Scientist: The target is the DAGKc domain of human diacylglycerol kinase theta: PDSCPLLVFVNPKSGGLKGRDLLCSFRKLLNPHQVFDLTNGGPLPGLHLFSQVPCFRVLVCGGDGTVGWVLGALEETRYRLACPEPSVAILPLGTGNDLGRVLRWGAGYSGEDPFSVLLSVDEADAVLMDRWTILLDA

The starting nanobody is: QLQLVESGGGLVQAGGSLRLSCTASGSANIMGWFRQGPGKEREFVASINVNDGSTYYADSVKGRFTISRDNAKNTLYLQMNSLKSEDTAVYYCAALRPLPGLGIQGHWGKGTRVTVSS

Predicted complex (target, then binder):
Amino acid sequence: PDSCPLLVFVNPKSGGLKGRDLLCSFRKLLNPHQVFDLTNGGPLPGLHLFSQVPCFRVLVCGGDGTVGWVLGALEETRYRLACPEPSVAILPLGTGNDLGRVLRWGAGYSGEDPFSVLLSVDEADAVLMDRWTILLDA
Amino acid sequence: QLQLVESGGGLVQAGGSLRLSCTASGSANIMGWFRQGPGKEREFVASINVNDGSTYYADSVKGRFTISRDNAKNTLYLQMNSLKSEDTAVYYCAALRPLPGLGIQGHWGKGTRVTVSS
């Protein structure tokens, strides 16, 4: 009953065909309004939509550059967000994604079914906030 | 809240068939099966999108397992054919349910054991 809303960012150009397929799948499984194509306006439209939401989680699907993009946008907009430090989960869609490995998702999430990904996000602990803050300082 | 109850597990000879069932107490957007073999991590087996009926399978079970659903009974099935010893596992039903306000909620059953003897 108290599940936080989920904001999903996908880079459809990441991981060859995986990003495109994942974007499509998430839009069928979730409300399409919570799933954002990063090639279409970057992270700001999604963060704006969620700006008055008091508690939300973020799922970022892509490579290290994509993650950095979203985390940077979160830092730039935190003063406008009712939830200034949302928890962030990362699904790596490329080879050698160090952020995914640090955050327990590792390279092993590459190519996983969208259903599995969403179940994992639901099971995740909120301790990712500390790791998210560290990654922004880097 | 959403209850998922699996049944149909048992002992079966290699090459044989078995059908698992999972009855849900309410609706979900997607349902599926996972399994956990002895000494292994839980792995995805198959899923079905409740709204459009599309299915997805792990490579290790393609062509042998078929996922299906009876909408009227809120019951998910997994037909397992050509079973191999590596299919031995506890099989879990799982579901993903959207919540108001763009939330999501995952649900898991308690599992049903499948043992494939050689």
């Amino acid at each position: 009953p108290d599940s936080c809303p989920l904001l999903v960012f996908v880079n459809p150009k990441s991981g060859g065909l995986k990003g495109r397929d994942l974007l499509c799948s998430f839009r069928k499984l979730l409300n399409p309004h919570q799933v954002f194509d990063l090639t279409n306006g970057g992270p700001l439209p999604g963060l704006h939509l969620f700006s008055q939401v008091p508690c939300f989680r973020v799922l970022v699907c892509g490579g290290d550059g994509t993650v950095g993009w979203v985390l940077g946008a979160l830092e730039e907009t935190r003063y406008r967000l009712a939830c200034p430090e949302p928890s962030v989960a990362i699904l790596p869609l490329g080879t050698g994604n160090d952020l995914g490995r640090v955050l327990r998702w590792g390279a092993g999430y590459s190519g996983e079914d969208p259903f599995s990904v969403l179940l994992s996000v639901d099971e995740a602990d909120a301790v990712l906030m500390d790791r998210w803050t560290i990654l922004l300082d880097a | 809240q959403l209850q998922l109850v699996e049944s149909g597990g048992g002992l079966v000879q290699a090459g044989g068939s078995l059908r698992l069932s999972c009855t849900a107490s309410g609706s979900a957007n997607i349902m599926g099966w996972f399994r956990q073999g002895p000494g292994k991590e839980r792995e995805f087996v198959a899923s079905i999108n409740v709204n459009d009926g599309s299915t997805y399978y792990a490579d290790s079970v393609k062509g042998r397992f078929t996922i299906s659903r009876d909408n009227a009974k809120n019951t998910l099935y997994l037909q397992m054919n050509s079973l191999k010893s590596e299919d031995t596992a506890v099989y879990y039903c799982a579901a993903l349910r959207p919540l108001p306000g763009l939330g999501i909620q995952g649900h898991w059953g308690k599992g049903t054991r499948v043992t494939v003897s050689s």

Colleague: All the structures and binding effects here come from computation, not measurement.

Scientist: Numbering each chain sequentially, what does G101N do? The binder's Gly101 only grazes target Pro5.

Colleague: Computed binding goes up, and this design becomes the parent. Asn101 hydrogen-bonds to the backbone of target Ser3, probably anchoring the binder's loop with a side chain that glycine lacks.

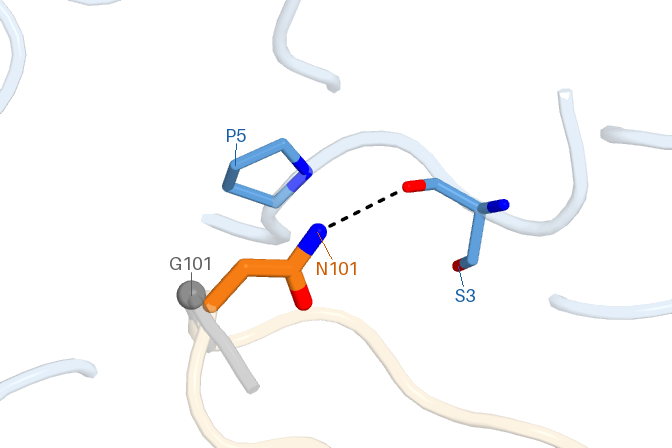
G101N beside target Ser3 and Pro5, with the old side chain gray, the new one orange and target residues blue. In every panel, a dashed line is a polar contact in that particular model; some don't hold up in repeat predictions, and the text doesn't count them.

Scientist: What about N49D? Asn49 sits at the fringe of target Lys28 and Leu29.

Colleague: Predicted binding is about the same, so the parent stays. Asp49 forms a salt bridge with Lys28, but binder packing against target Phe115 and Ser116 loosens, which may cancel the benefit.

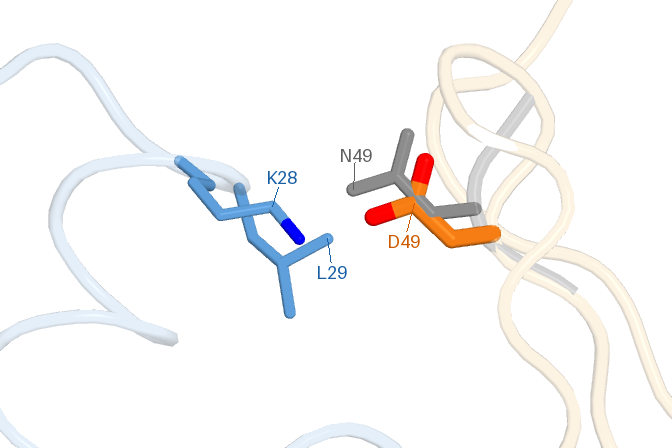
N49D with target Lys28 and Leu29.

Scientist: Suppose N49D comes with Q105R, where Gln105 brushes target Asp122?

Colleague: That is a slightly better predicted binder, and both substitutions are carried forward. Arg105 makes a salt bridge with target Asp2, while Asp49 hardly engages. Since N49D alone changed little, the arginine probably supplies the small gain.

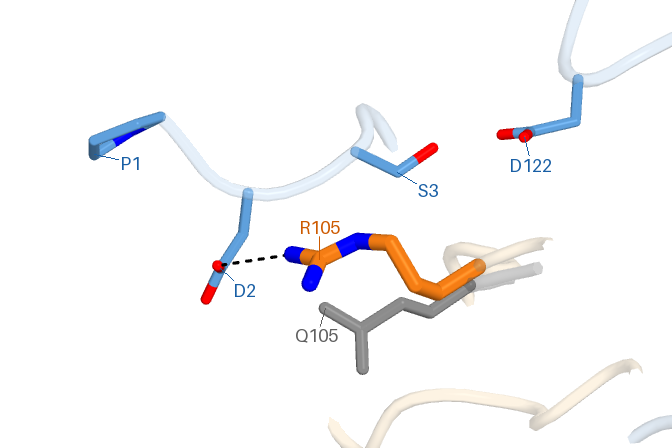
Q105R near target Asp2 and Asp122.

Scientist: Binder Ile30 rests against target Leu29 and Phe115. How does I30R fare?

Colleague: Computed binding holds level, and the parent keeps isoleucine. Arg30 preserves that packing and adds a salt bridge to target Asp113. The cost of partly burying a charge may offset the new pairing.

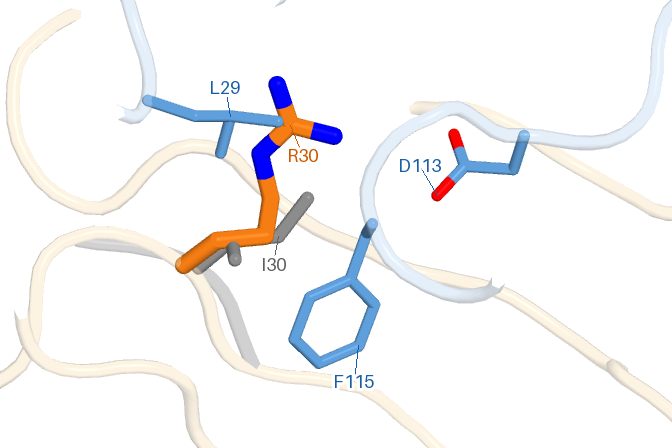
I30R among target Leu29, Asp113 and Phe115.

Scientist: And L102Y with R105Y? Leu102 lies against target Pro5, Asn31 and Gln34, its backbone hydrogen-bonded to Leu6 and Gln34, while Arg105 pairs with target Asp2.

Colleague: Computed binding goes down, so neither is kept. Tyr102 retains the backbone bonds and trades Pro5 for target Phe50. Tyr105 meets target Pro1 and loses the salt bridge. That loss may contribute, but this trial cannot separate the two substitutions.

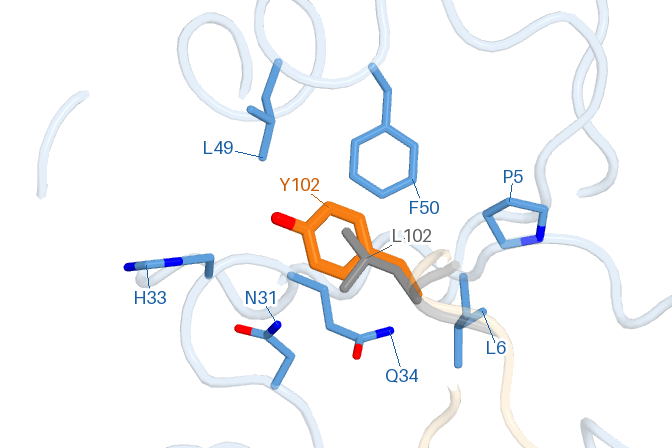
L102Y with target Pro5, Leu6, Asn31, Gln34 and Phe50.

Scientist: Binder Gly103 skims the target from Ser3 to Leu6. What happens with G103S?

Colleague: It gives a poorer predicted binder and is dropped. Ser103 presses against target Ser3 and Cys4, but binder Ile104 loses its backbone hydrogen bond to Ser3, and binder Leu102 leaves target Pro5. The added side chain seems to shift its neighbors in this parent.

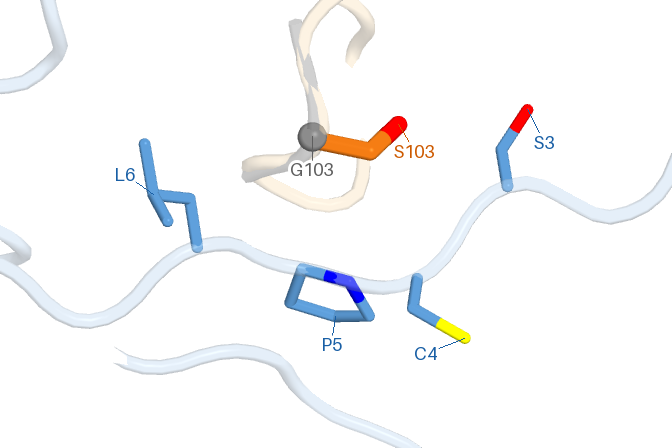
G103S alongside target Ser3, Cys4, Pro5 and Leu6.

Scientist: What about I104F? Ile104 has that backbone bond and nestles against target Leu6 and Leu118.

Colleague: Predicted binding scarcely moves, and the parent stands. Phe104 keeps those contacts and also reaches target Leu30, Val121 and Asp122, while binder Trp108 loses its packing with target Glu123. The ring fits, but isoleucine may already cover this hydrophobic patch adequately.

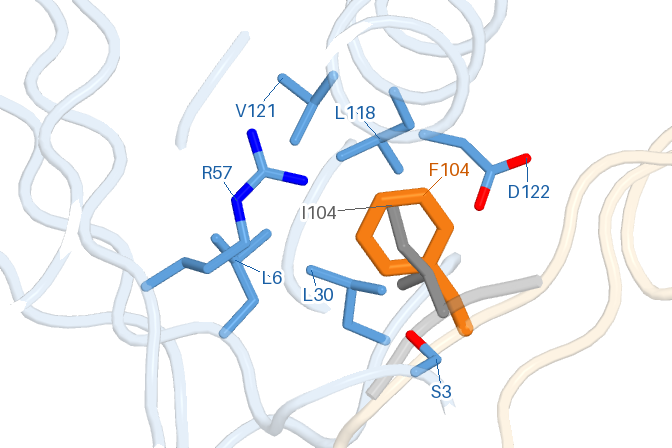
I104F with target Leu6, Leu30, Leu118, Val121 and Asp122.

Scientist: How does L102E do, replacing the leucine that contacts target Pro5, Asn31 and Gln34?

Colleague: Computed binding falls, so leucine stays. Glu102 keeps the backbone bonds and hydrogen-bonds to Asn31, but gives up Pro5. Binder Asn29 also loses its bond to the backbone of target Leu29. Stripping water from a carboxylate with no positive partner probably costs more than the new bond repays.

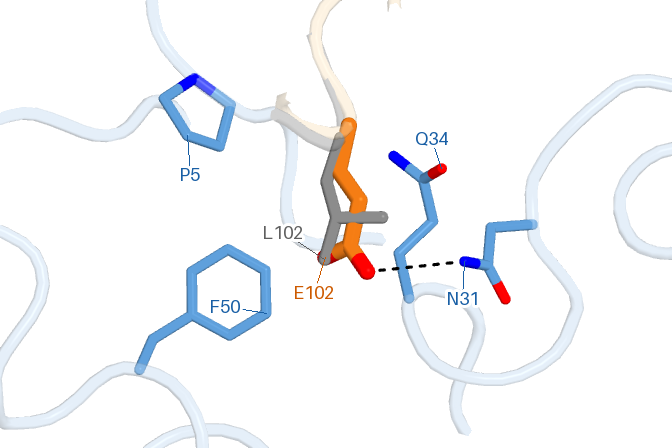
L102E near target Pro5, Asn31, Gln34 and Phe50.

Scientist: Binder Ser47 sits against target Phe115. What does S47E do?

Colleague: There is little change in computed binding, and it is not adopted. Glu47 still touches Phe115 but lies near the like charge of target Asp113, and some contacts elsewhere slip. The contacts don't explain why this is tolerated.

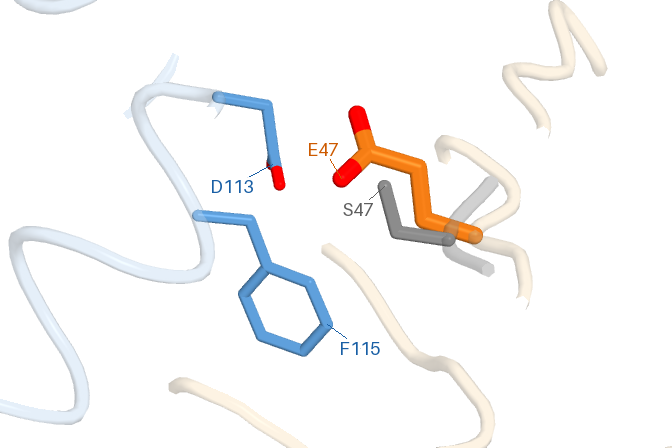
S47E beside target Asp113 and Phe115.

Scientist: And I30R together with N51G? Ile30 contacts target Leu29 and Phe115, while Asn51 has no lasting target contact.

Colleague: The pair makes a poorer predicted binder and is set aside. Arg30 again keeps its packing and pairs with target Asp113, but now also approaches the positive target Lys28. As I30R alone was neutral, the glycine is implicated, alone or in combination, perhaps by loosening its loop.

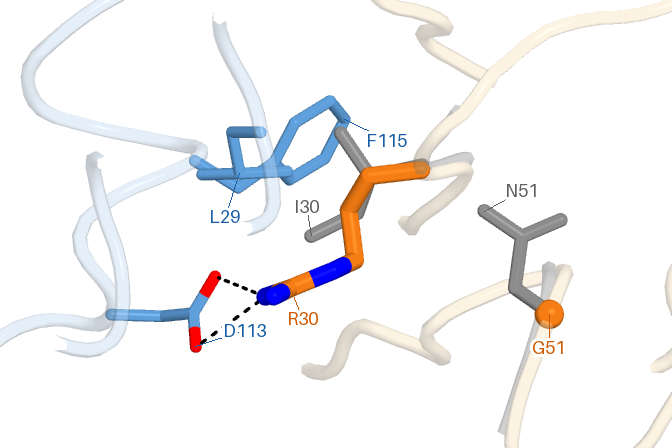
I30R and N51G with target Leu29, Asp113 and Phe115.

Scientist: What comes of L96V, given that Leu96 leans on target Phe115 and Leu118?

Colleague: Computed binding stays about where it was, and so does the parent. Val96 holds both contacts and adds target Leu119, suggesting that either aliphatic side chain suits this face of the helix.

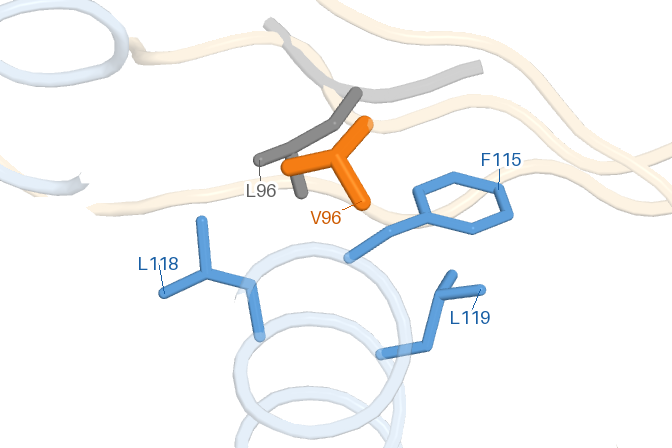
L96V facing target Phe115, Leu118 and Leu119.

Scientist: Binder Pro98 makes only glancing contact with target Leu29 and Leu30. What about P98V?

Colleague: This is a better predicted binder and becomes the parent. Val98 settles against Leu30, and binder Ile104 gains target Val121, although binder Asn29 loses its hydrogen bond to Leu29. Closer hydrophobic packing is the likely reason, possibly helped by releasing proline's backbone constraint.

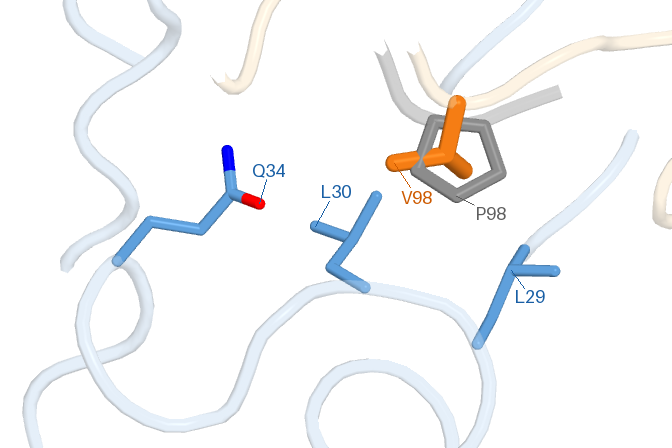
P98V with target Leu29, Leu30 and Gln34.

Scientist: How about I30Y with G103S? Ile30 lies on target Leu29 and Phe115, and Gly103 lightly touches target Ser3 through Leu6.

Colleague: Computed binding goes down sharply, and both are discarded. Tyr30 keeps the packing and hydrogen-bonds to the backbone of target Lys28, while Ser103 meets target Ser3 and Cys4. However, binder Asn101 loses its bond to Ser3, and binder Ala94 and Leu102 lose packing. Added bulk at both sites may unseat the binder, though this trial alone cannot assign the blame.

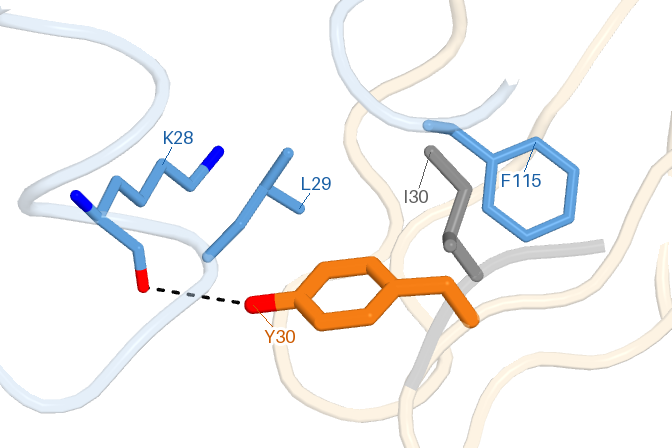
I30Y near target Lys28, Leu29 and Phe115.

Scientist: What do L99Y and L102G do together? Leu99 grazes target Ser3, and Leu102 covers target Pro5, Asn31 and Gln34.

Colleague: Predicted binding is essentially unchanged, so the parent remains. Gly102 loses the side-chain packing but keeps its backbone bonds. Tyr99 touches target Pro1, and the backbones of binder Tyr99 and Pro100 hydrogen-bond to Asn31. Either these gains compensate, or position 102 works mainly through its backbone.

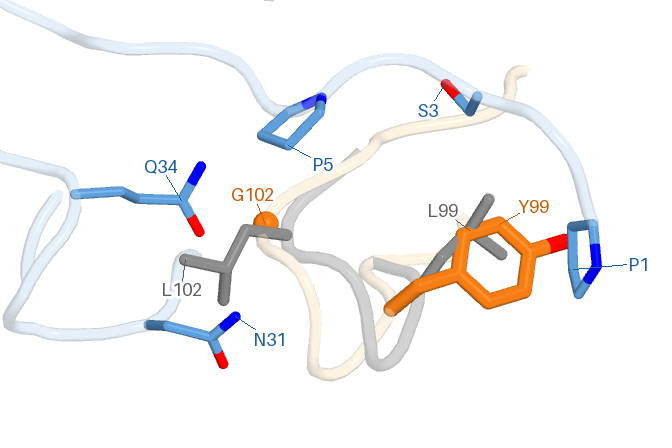
L99Y and L102G with target Pro1, Ser3, Pro5, Asn31 and Gln34.

Scientist: And L102Y alone, starting from those same leucine contacts?

Colleague: Computed binding is level, and leucine is retained. Tyr102 reproduces both the packing and the backbone bonds. This points toward R105Y, or the combination, in the earlier paired trial, although the parent has since changed.

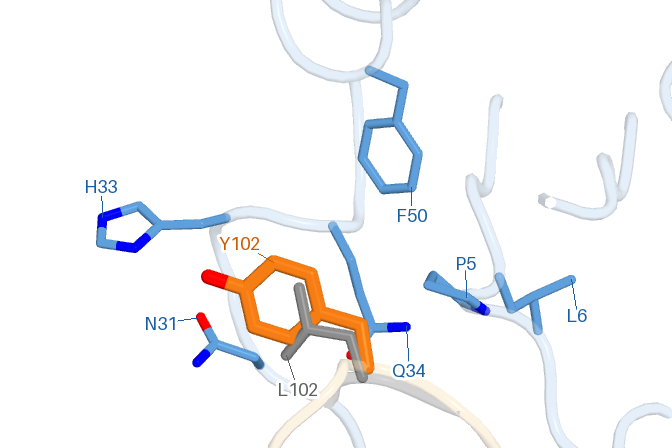
L102Y among target Pro5, Leu6, Asn31 and Gln34.

Scientist: What about M31W with R105V? Met31 brushes target Phe115, and in this parent Arg105 only skirts target Asp2, Ser3 and Asp122.

Colleague: The result is a poorer predicted binder, and neither is kept. Neither new side chain engages the target much, while binder Ala94 loses Phe115 and binder Ile104 loses target Val121. Tryptophan may crowd its neighbors, or the positive charge may be missed near the aspartates; the two effects aren't separated.

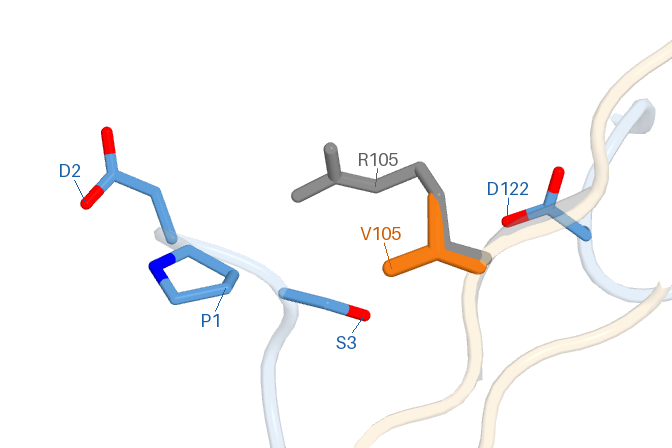
R105V near target Pro1, Asp2, Ser3 and Asp122.

Scientist: How does G103S fare alone on this parent, where Gly103 still skims target Ser3 through Leu6?

Colleague: Computed binding hardly changes, and glycine stays. Ser103 contacts target Ser3 and Cys4, and binder Ile104 again loses its backbone bond. This time binder Arg105 hydrogen-bonds to Ser3, perhaps compensating. Serine's cost apparently depends on context, and the sharp fall with I30Y probably required the tyrosine.

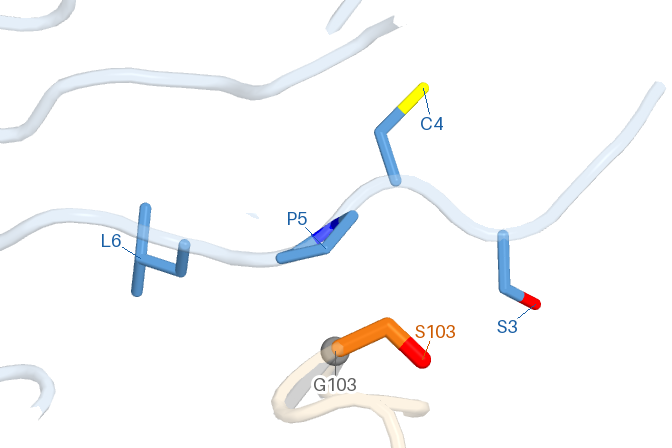
G103S beside target Ser3, Cys4, Pro5 and Leu6.

Scientist: Which design is best overall?

Colleague: The one carrying N49D, P98V, G101N and Q105R: QLQLVESGGGLVQAGGSLRLSCTASGSANIMGWFRQGPGKEREFVASIDVNDGSTYYADSVKGRFTISRDNAKNTLYLQMNSLKSEDTAVYYCAALRVLPNLGIRGHWGKGTRVTVSS

It is a far better predicted binder than the start, with moderate confidence in its modelled interface.

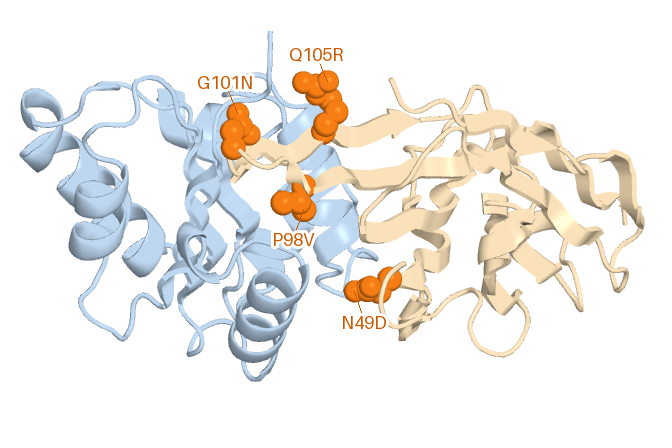
The final complex, with the target pale blue, the binder pale orange and side chains that differ from the start as orange spheres.

Scientist: So what does this target want from a binder?

Colleague: The predictions favor hydrophobic cover for the target helix bearing Phe115, Leu118, Leu119 and Val121, and for nearby Leu29 and Leu30. Binder Ile30, Phe34, Ala94, Leu96, Val98, Ile104 and Trp108 provide it. Modest aliphatic side chains seem sufficient at 30, 96, 98 and 104.

They also favor a loop fastened by hydrogen bonds, from the binder's backbone at 102, 104 and 106 to target Leu6, Gln34, Ser3 and Asp122, and from an asparagine at 101 to the target's Ser3 backbone. Binder Arg42 and Asp52 pair with target Glu123 and Lys28, respectively. Arginine at 105 appears mildly helpful, though an added salt bridge often brings no computed gain.

On the binder, the predictions argue against glutamate at 102, which otherwise tolerates different sizes, and against adding bulk at 30 and 103 together. Glycine is the safer choice at 103, and the paired trials suggest caution in replacing Met31, Asn51 or Arg105.